User: How does a small helical binder cover a protein surface where greasy side chains sit among polar and charged ones? The target is a histidine kinase domain-containing protein from Methanobacterium, and the binder has 65 residues.

Target: MAMIYEKLYQSPDLTHLNIKSYVESFVSNLFFLYGVETGTIQTQIEVSDIEMGIDTAIPLGLIINELVTNSLKYAFPEGAKEKKLKISLTKNGELFKLEIADNGVGILESELENPKTLGLQLVKNLVNQLNGTMNINVDNGTMVEVLFEELKYKKRI

Starting binder: QNFLSRRIRAAYRLMYEIFKLAGSEEALERAYDELLDYLEELGASEEDLEDLEELFERFRRSFRQ

Structure prediction before any mutation:
């Protein structure tokens, strides 16, 4: 009885969307806004074809906005060659993994320690809202990894 | 573009994505509530918050007609 009821509350509520369509559409708009559509950056978008609730999708979209914008605005100085940007969102069990990676100049350590200038503090706050964790690796560019589970609306009997 | 302006536009884009892809009034209301809180925490002006509400109401009317 409780298991069945909990599964109904863990079912997509009336507000779900296809996360692949959501991420691809939103990122495409960012590329257009920053003039990327001419093929100047090799982009790779690998998003699982799954449904996600709005309560999780909104903070996720805001995180992606900050991280992709950082790469588009700051990773590639004038004259940079073979620019690459990867956006990956995969699910294994209940765990989502967002990866955003560029092969640019990399985030300076001072910016990692005081993130206000790159919106990283905002990203940290949004990751906390998801009850997730964030790791940043700077090695021939920047890779940001966010691990989270879908926010659940649970009622226990 | 300044820090706040970019985040306000991101909120508008996310509202539009939800309206387009989820296609339900409840999804739109959830997105509006979340984005309103987000912009308030960032210190958005009353005018920016009213603009978000106006966008929400415009999209909501399409479900009620």
């Amino acid at each position: 009885m409780a298991m069945i009821y909990e599964k109904l509350y863990q079912s997509p509520d009336l507000t779900h969307l296809n996360i692949k369509s959501y991420v691809e559409s939103f990122v495409s708009n960012l590329f257009f806004l920053y003039g990327v559509e001419t093929g100047t950056i090799q982009t790779q978008i690998e998003v699982s074809d799954i449904e996600m609730g709005i309560d999780t999708a909104i903070p996720l979209g805001l995180i992606i906005n900050e991280l992709v914008t950082n790469s588009l605005k700051y990773a590639f100085p004038e004259g940079a060659k073979e620019k690459k940007l990867k956006i990956s969102l995969t699910k294994n069990g209940e765990l989502f993994k967002l990866e955003i990676a560029d092969n640019g100049v990399g985030i300076l350590e001072s910016e990692l320690e005081n993130p206000k200038t790159l919106g990283l503090q905002l990203v940290k706050n949004l990751v906390n809202q998801l009850n997730g964790t964030m790791n940043i690796n700077v090695d021939n560019g920047t890779m940001v990894e966010v691990l989270f589970e879908e926010l659940k609306y649970k009622k226990r009997i | 573009q300044n820090f706040l302006s970019r985040r306000i536009r991101a909120a508008y884009r996310l509202m539009y994505e939800i309206f387009k892809l989820a296609g339900s009034e409840e999804a739109l209301e959830r997105a509006y509530d979340e984005l309103l809180d987000y912009l308030e925490e960032l210190g958005a002006s009353e005018e920016d918050l009213e603009d978000l509400e106006e966008l929400f109401e415009r999209f909501r009317r399409s479900f009620r007609q």

Advisor: It has to bury the nonpolar patches without stranding polar groups. All structures and binding effects here are computed, not measured. Mutations are always in the binder, and each variant is compared with the incumbent, the best design so far.

User: True or false: Ala10 to Lys with Glu17 to Asp favors binding.

Advisor: False; predicted binding is far worse. Glu17, on the first helix, lies against target Tyr22, Ser25 and Phe26 and hydrogen-bonds to Ser25 and Asn29. Asp may fall short, or Lys may crowd Ala10's spot beside target Phe26 and Asn65, but no reliable pose emerges to tell.

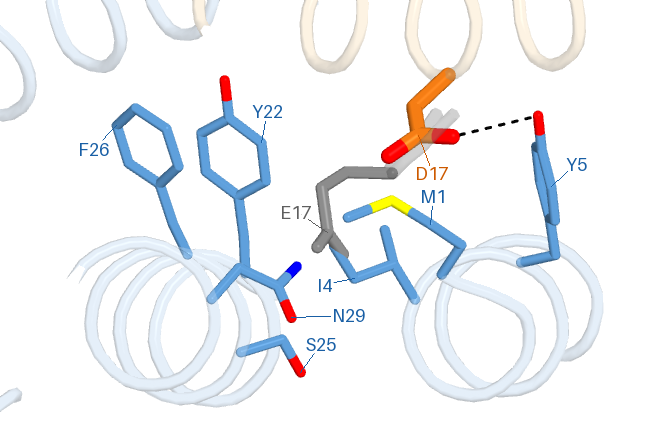
Glu17 to Asp near target Ser25 and Asn29, with the old side chain gray, the new orange and the target blue. Throughout, dashed lines are the polar contacts of just the one model drawn; the description keeps to bonds found in a majority of the models.

User: What is the expected effect of Glu17 to Lys with Tyr38 to Phe?

Advisor: It is expected to diminish binding greatly. Lys cannot accept hydrogen bonds as Glu does, and Phe removes a hydroxyl from a second-helix residue touching target Leu62 and Leu122. The placement is too uncertain to separate their effects.

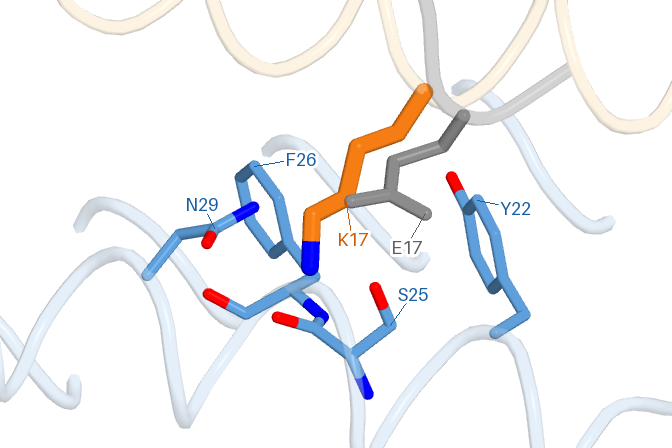
Glu17 to Lys, overlaid on the earlier pose, near target Ser25 and Asn29.

User: With Arg13 to Met and Glu34 to Phe, would the binder hold more firmly?

Advisor: Yes, more firmly in the prediction, and this becomes the incumbent. Met13 extends Arg's contact with target Phe26 to Asn29 and Leu30. Phe34 gives up a hydrogen bond to target Gln129 but reaches beyond Ile58 to Pro59, Leu62 and Leu126. Either swap may help by laying nonpolar atoms on a greasy patch.

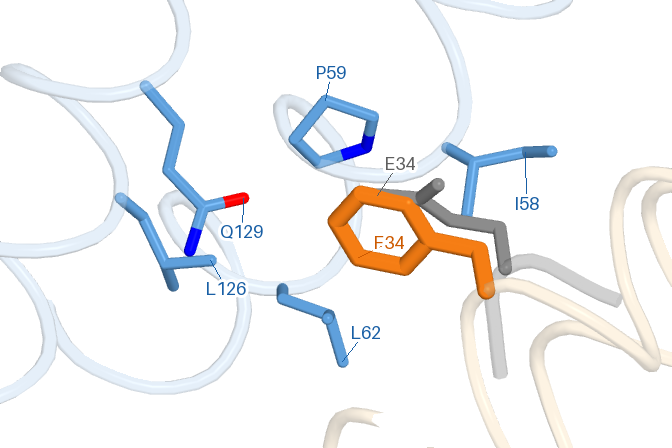
Glu34 to Phe among target Ile58, Pro59, Leu62 and Leu126.

User: How does Arg7 to His with Phe34 to Ile stack up?

Advisor: Roughly level in the model, so the incumbent stays. His7 replaces a salt bridge to target Glu66 with a hydrogen bond. Ile34 keeps target Ile58 but trades its other neighbors for Ile54 and Asp55, suggesting that a ring is optional here.

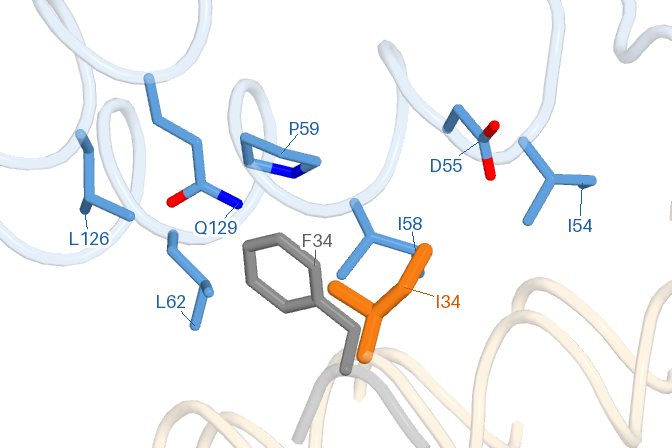
Phe34 to Ile beside target Ile54, Asp55 and Ile58.

User: True or false: Phe3 to Trp with Ile18 to Tyr favors binding.

Advisor: False; the predicted loss is large. Trp3 leaves target Leu118 and Leu122 for the area around Tyr34 and Lys73. Tyr18 adds hydrogen bonds where Ile nestles among target Tyr22, Ile54 and Ile58, but the binder shifts and its Glu17 loses target Ser25. The added bulk may be prying it out of place.

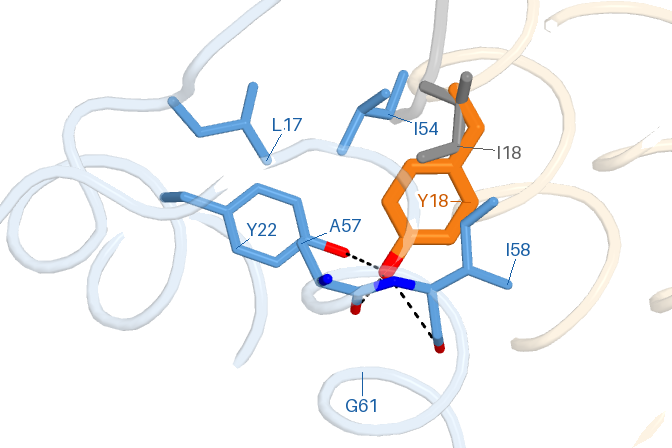
Ile18 to Tyr among target Tyr22, Ile54, Ala57 and Ile58.

User: What should Leu14 to Met with Glu26 to Arg do?

Advisor: It is expected to diminish binding. Met14 keeps Leu's target neighbors, Tyr22, Phe26, Gly61 and Leu62, and adds Ile58, while Arg26 gains a salt bridge to target Asp13. However, binder Ile18 loses target Tyr22 and Ile58, so disturbed packing may outweigh the gains.

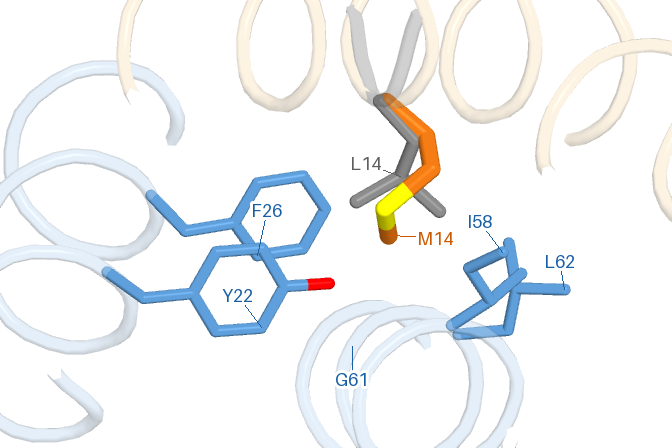
Leu14 to Met among target Tyr22, Phe26, Ile58 and Leu62.

User: Would Leu14 to Tyr with Phe34 to Leu tighten the grip?

Advisor: No, the modelled grip is much looser. Leu34 keeps Phe's partners, whereas Tyr14 loses target Tyr22 and hydrogen-bonds to the Ile58 backbone as the binder moves. The ring at 14 looks too large, though it is not tested alone.

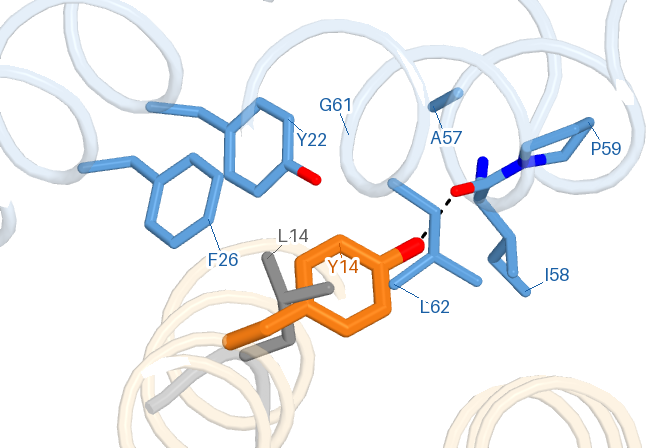
Leu14 to Tyr near target Phe26, Ile58 and Gly61.

User: How does Arg6 to Tyr with Arg9 to Glu compare?

Advisor: About level, by prediction. Tyr6 removes a positive charge near target Lys73 and rests on Leu33 and Tyr34, while position 9 touches Leu33 either way. Relieving that repulsion brings no evident net gain.

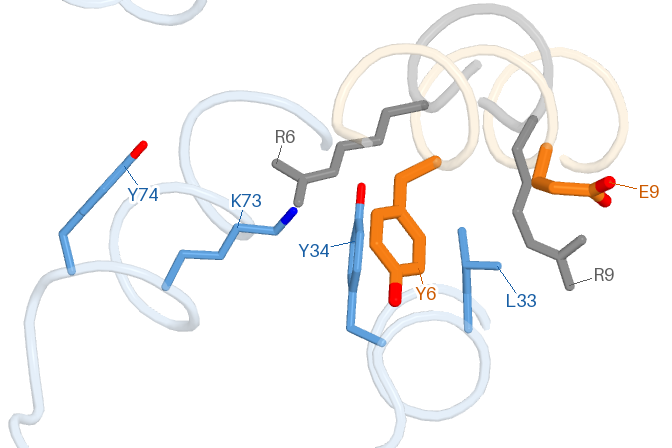
Arg6 to Tyr and Arg9 to Glu near target Leu33, Tyr34 and Lys73.

User: True or false: Ala22 to Phe with Ala31 to Pro favors binding.

Advisor: False; it is predicted to disfavor binding. Phe22 still touches target Leu17, and Pro31 adds target Ile54 to Ile58, but binder Ile18 loses both isoleucines. Proline lacks a backbone NH and may distort the second helix.

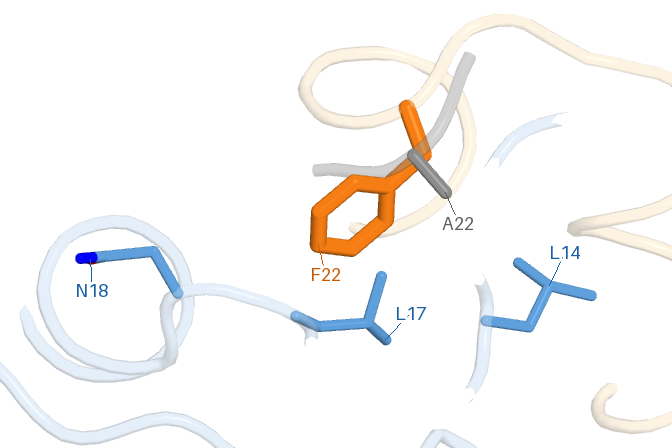
Ala22 to Phe beside target Leu17.

User: What do you expect from Glu17 to Lys with Leu35 to Phe?

Advisor: Greatly diminished binding is expected. Lys17 retains only target Tyr22, forfeiting the hydrogen bonds to Ser25 and Asn29. Phe35 adds target Ile58 to Leu62, but the binder is displaced. The lost polar contacts are a plausible cause.

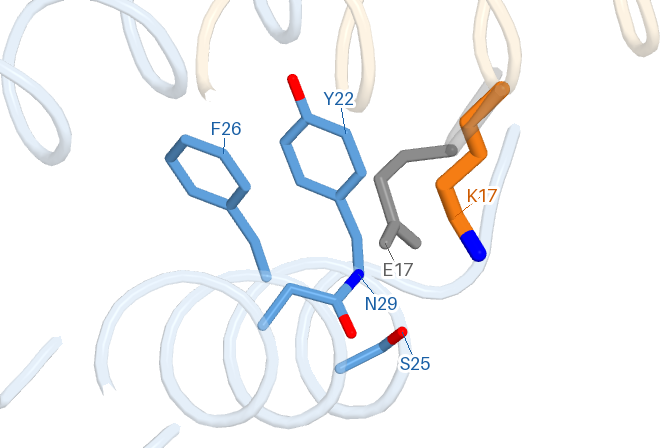
Glu17 to Lys near target Tyr22, Ser25 and Asn29.

User: Would Ala22 to Thr with Phe34 to Met hold the target more firmly?

Advisor: Yes, the prediction is firmer binding, making this the incumbent. Thr22 keeps target Leu17. Met34 keeps target Ile58 and Pro59, exchanging Leu62 and Leu126 for Asp55. Its flexibility may ease the fit, but the contacts do not clearly explain the gain or say which mutation supplies it.

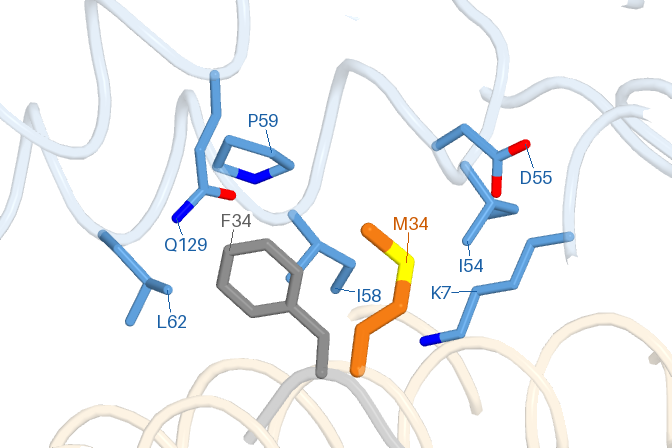
Phe34 to Met beside target Asp55, Ile58 and Pro59.

User: Where does Glu17 to Tyr with Ser24 to Tyr stand?

Advisor: Far behind in the model. Tyr17 preserves the packing and the hydrogen bond to target Asn29 but loses the one to Ser25. Tyr24, in the binder's loop, reaches target Pro12 and Leu14, where Ser only grazes Thr15. Either ring could cause the accompanying shift in pose.

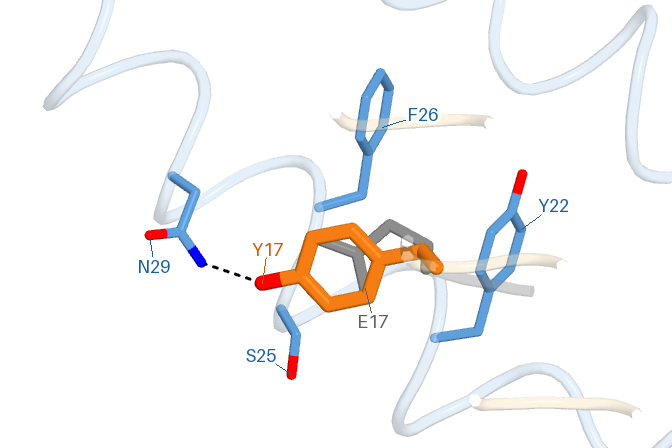
Glu17 to Tyr near target Ser25, Phe26 and Asn29.

User: True or false: Leu21 to Val with Arg30 to Gln favors binding.

Advisor: False; predicted binding is essentially unaffected. Val21 keeps target Ser21 but loses Tyr22. Gln30 stays against target Ile54 without Arg's salt bridge to Asp55, so that bridge seems dispensable.

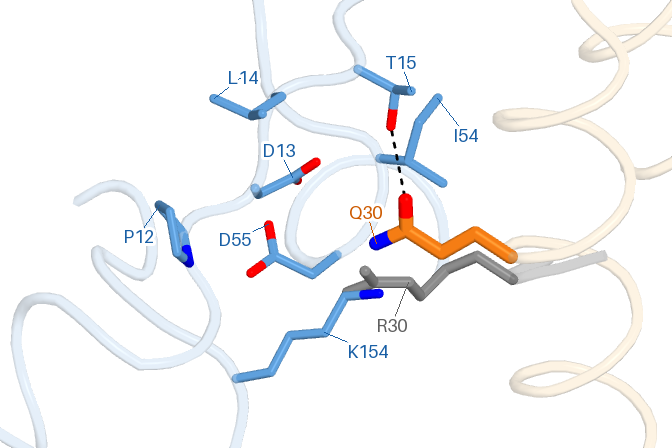
Arg30 to Gln near target Ile54 and Asp55.

User: What is the likely effect of Arg30 to Asn with Tyr38 to Val?

Advisor: Binding is expected to fall sharply. Asn30 hydrogen-bonds to target Asp55 but leaves Ile54, and Val38 keeps target Leu62 but loses Leu126. Both shorter side chains probably leave nonpolar surface uncovered.

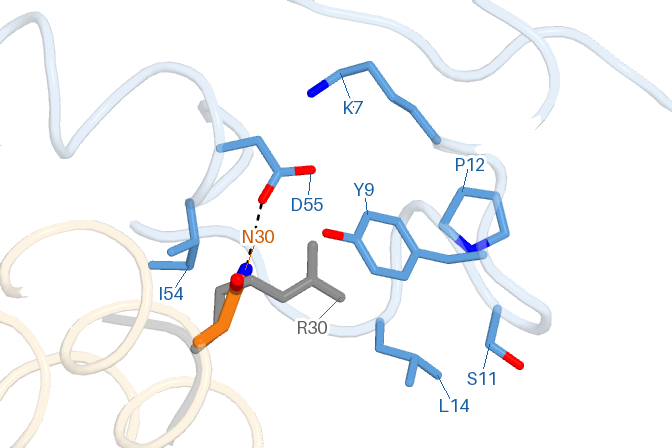
Arg30 to Asn near target Ile54 and Asp55.

User: Would Leu14 to Phe with Arg30 to Met bind more firmly?

Advisor: No, far less firmly, as modelled. Phe14 adds target Ile58 to Leu's contacts, but the binder shifts. Met30 keeps target Ile54 and loses the salt bridge, much as Gln does, so suspicion falls on the ring at 14.

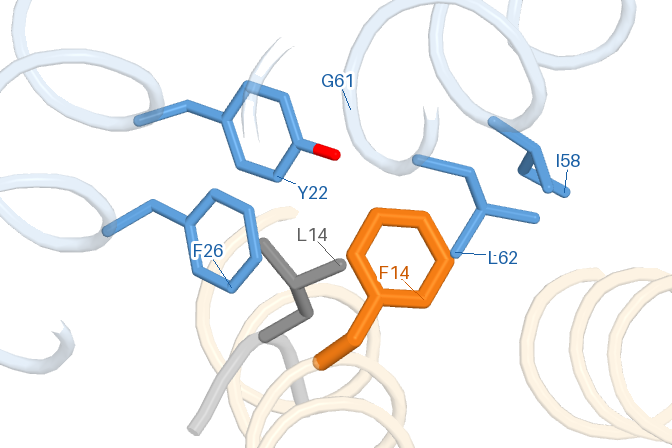
Leu14 to Phe among target Tyr22, Phe26, Gly61 and Leu62.

User: How does Arg7 to Phe with Leu35 to Val fare?

Advisor: It is predicted to fall behind. Phe7 touches target Leu62 and Leu122 but offers Glu66 no polar partner, and Val35 loses Leu's hold on target Ile58 and Leu62. Either loss could matter.

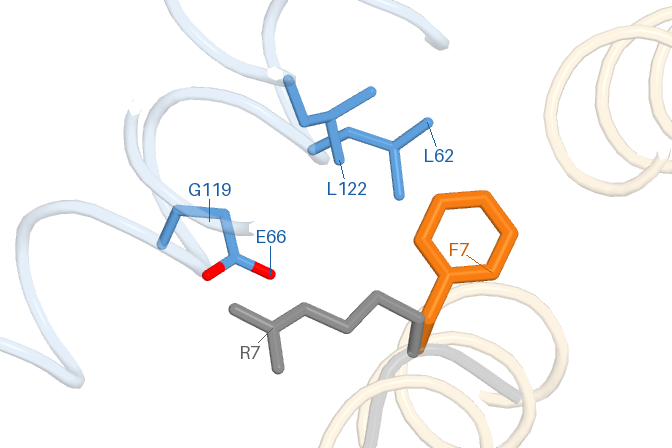
Arg7 to Phe near target Leu62, Glu66 and Leu122.

User: True or false: Leu14 to Ile with Arg30 to Gln favors binding.

Advisor: False; predicted binding is about the same. Ile14 exchanges target Tyr22 for Ile58 and keeps Phe26, Gly61 and Leu62, while Gln30 again drops the salt bridge. A branched side chain of leucine's size appears to fit.

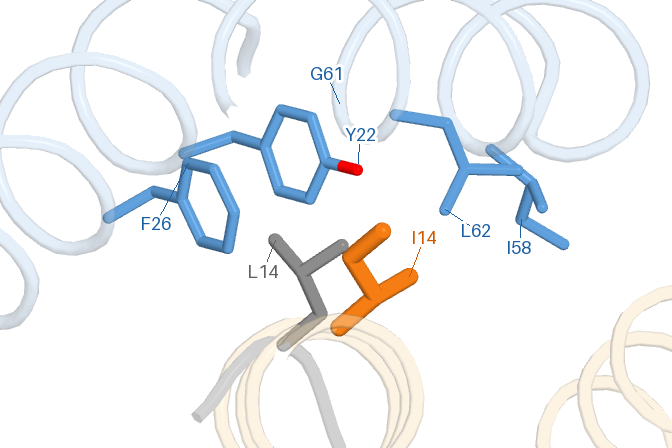
Leu14 to Ile among target Phe26, Ile58, Gly61 and Leu62.

User: Which design is best overall, and what does this target want?

Advisor: The best carries Arg13 to Met, Ala22 to Thr and Glu34 to Met. It is predicted to bind far better than the start, with a confidently modelled interface.

Final binder: QNFLSRRIRAAYMLMYEIFKLTGSEEALERAYDMLLDYLEELGASEEDLEDLEELFERFRRSFRQ

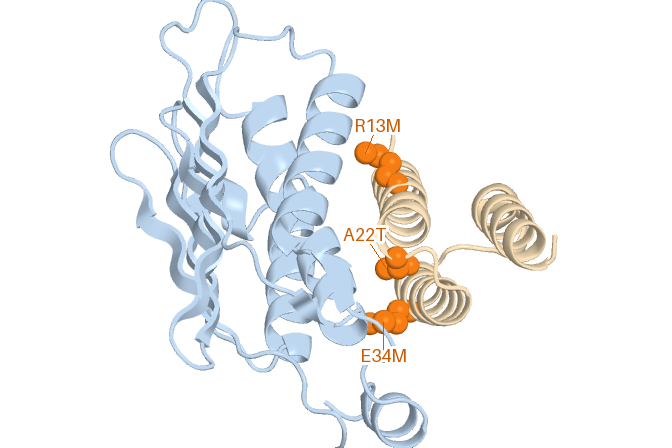
The final complex, with the target pale blue, the binder pale orange and side chains that differ from the start as orange spheres.

Mutations come in pairs, so individual roles are inferred. The predictions favor a nonpolar center: Leu or Ile at binder position 14, over target Phe26, Gly61 and Leu62, with Ile18, Leu35 and Tyr38 covering the patch around target Ile54, Ile58 and Leu62. They favor Met at 13, by target Phe26 and Leu30, and a nonpolar residue at 34, by target Ile58, with Met alongside Thr22 doing best.

Among polar positions, they favor Glu17 for target Ser25 and Asn29, since every variant replacing it fares far worse. Arg or His suits position 7, facing target Glu66, and Arg or Gln suits 30, against target Ile54. They argue against rings at 14 and 18, proline at 31 and shorter side chains at 35 and 38, even when the variant gains hydrogen bonds elsewhere.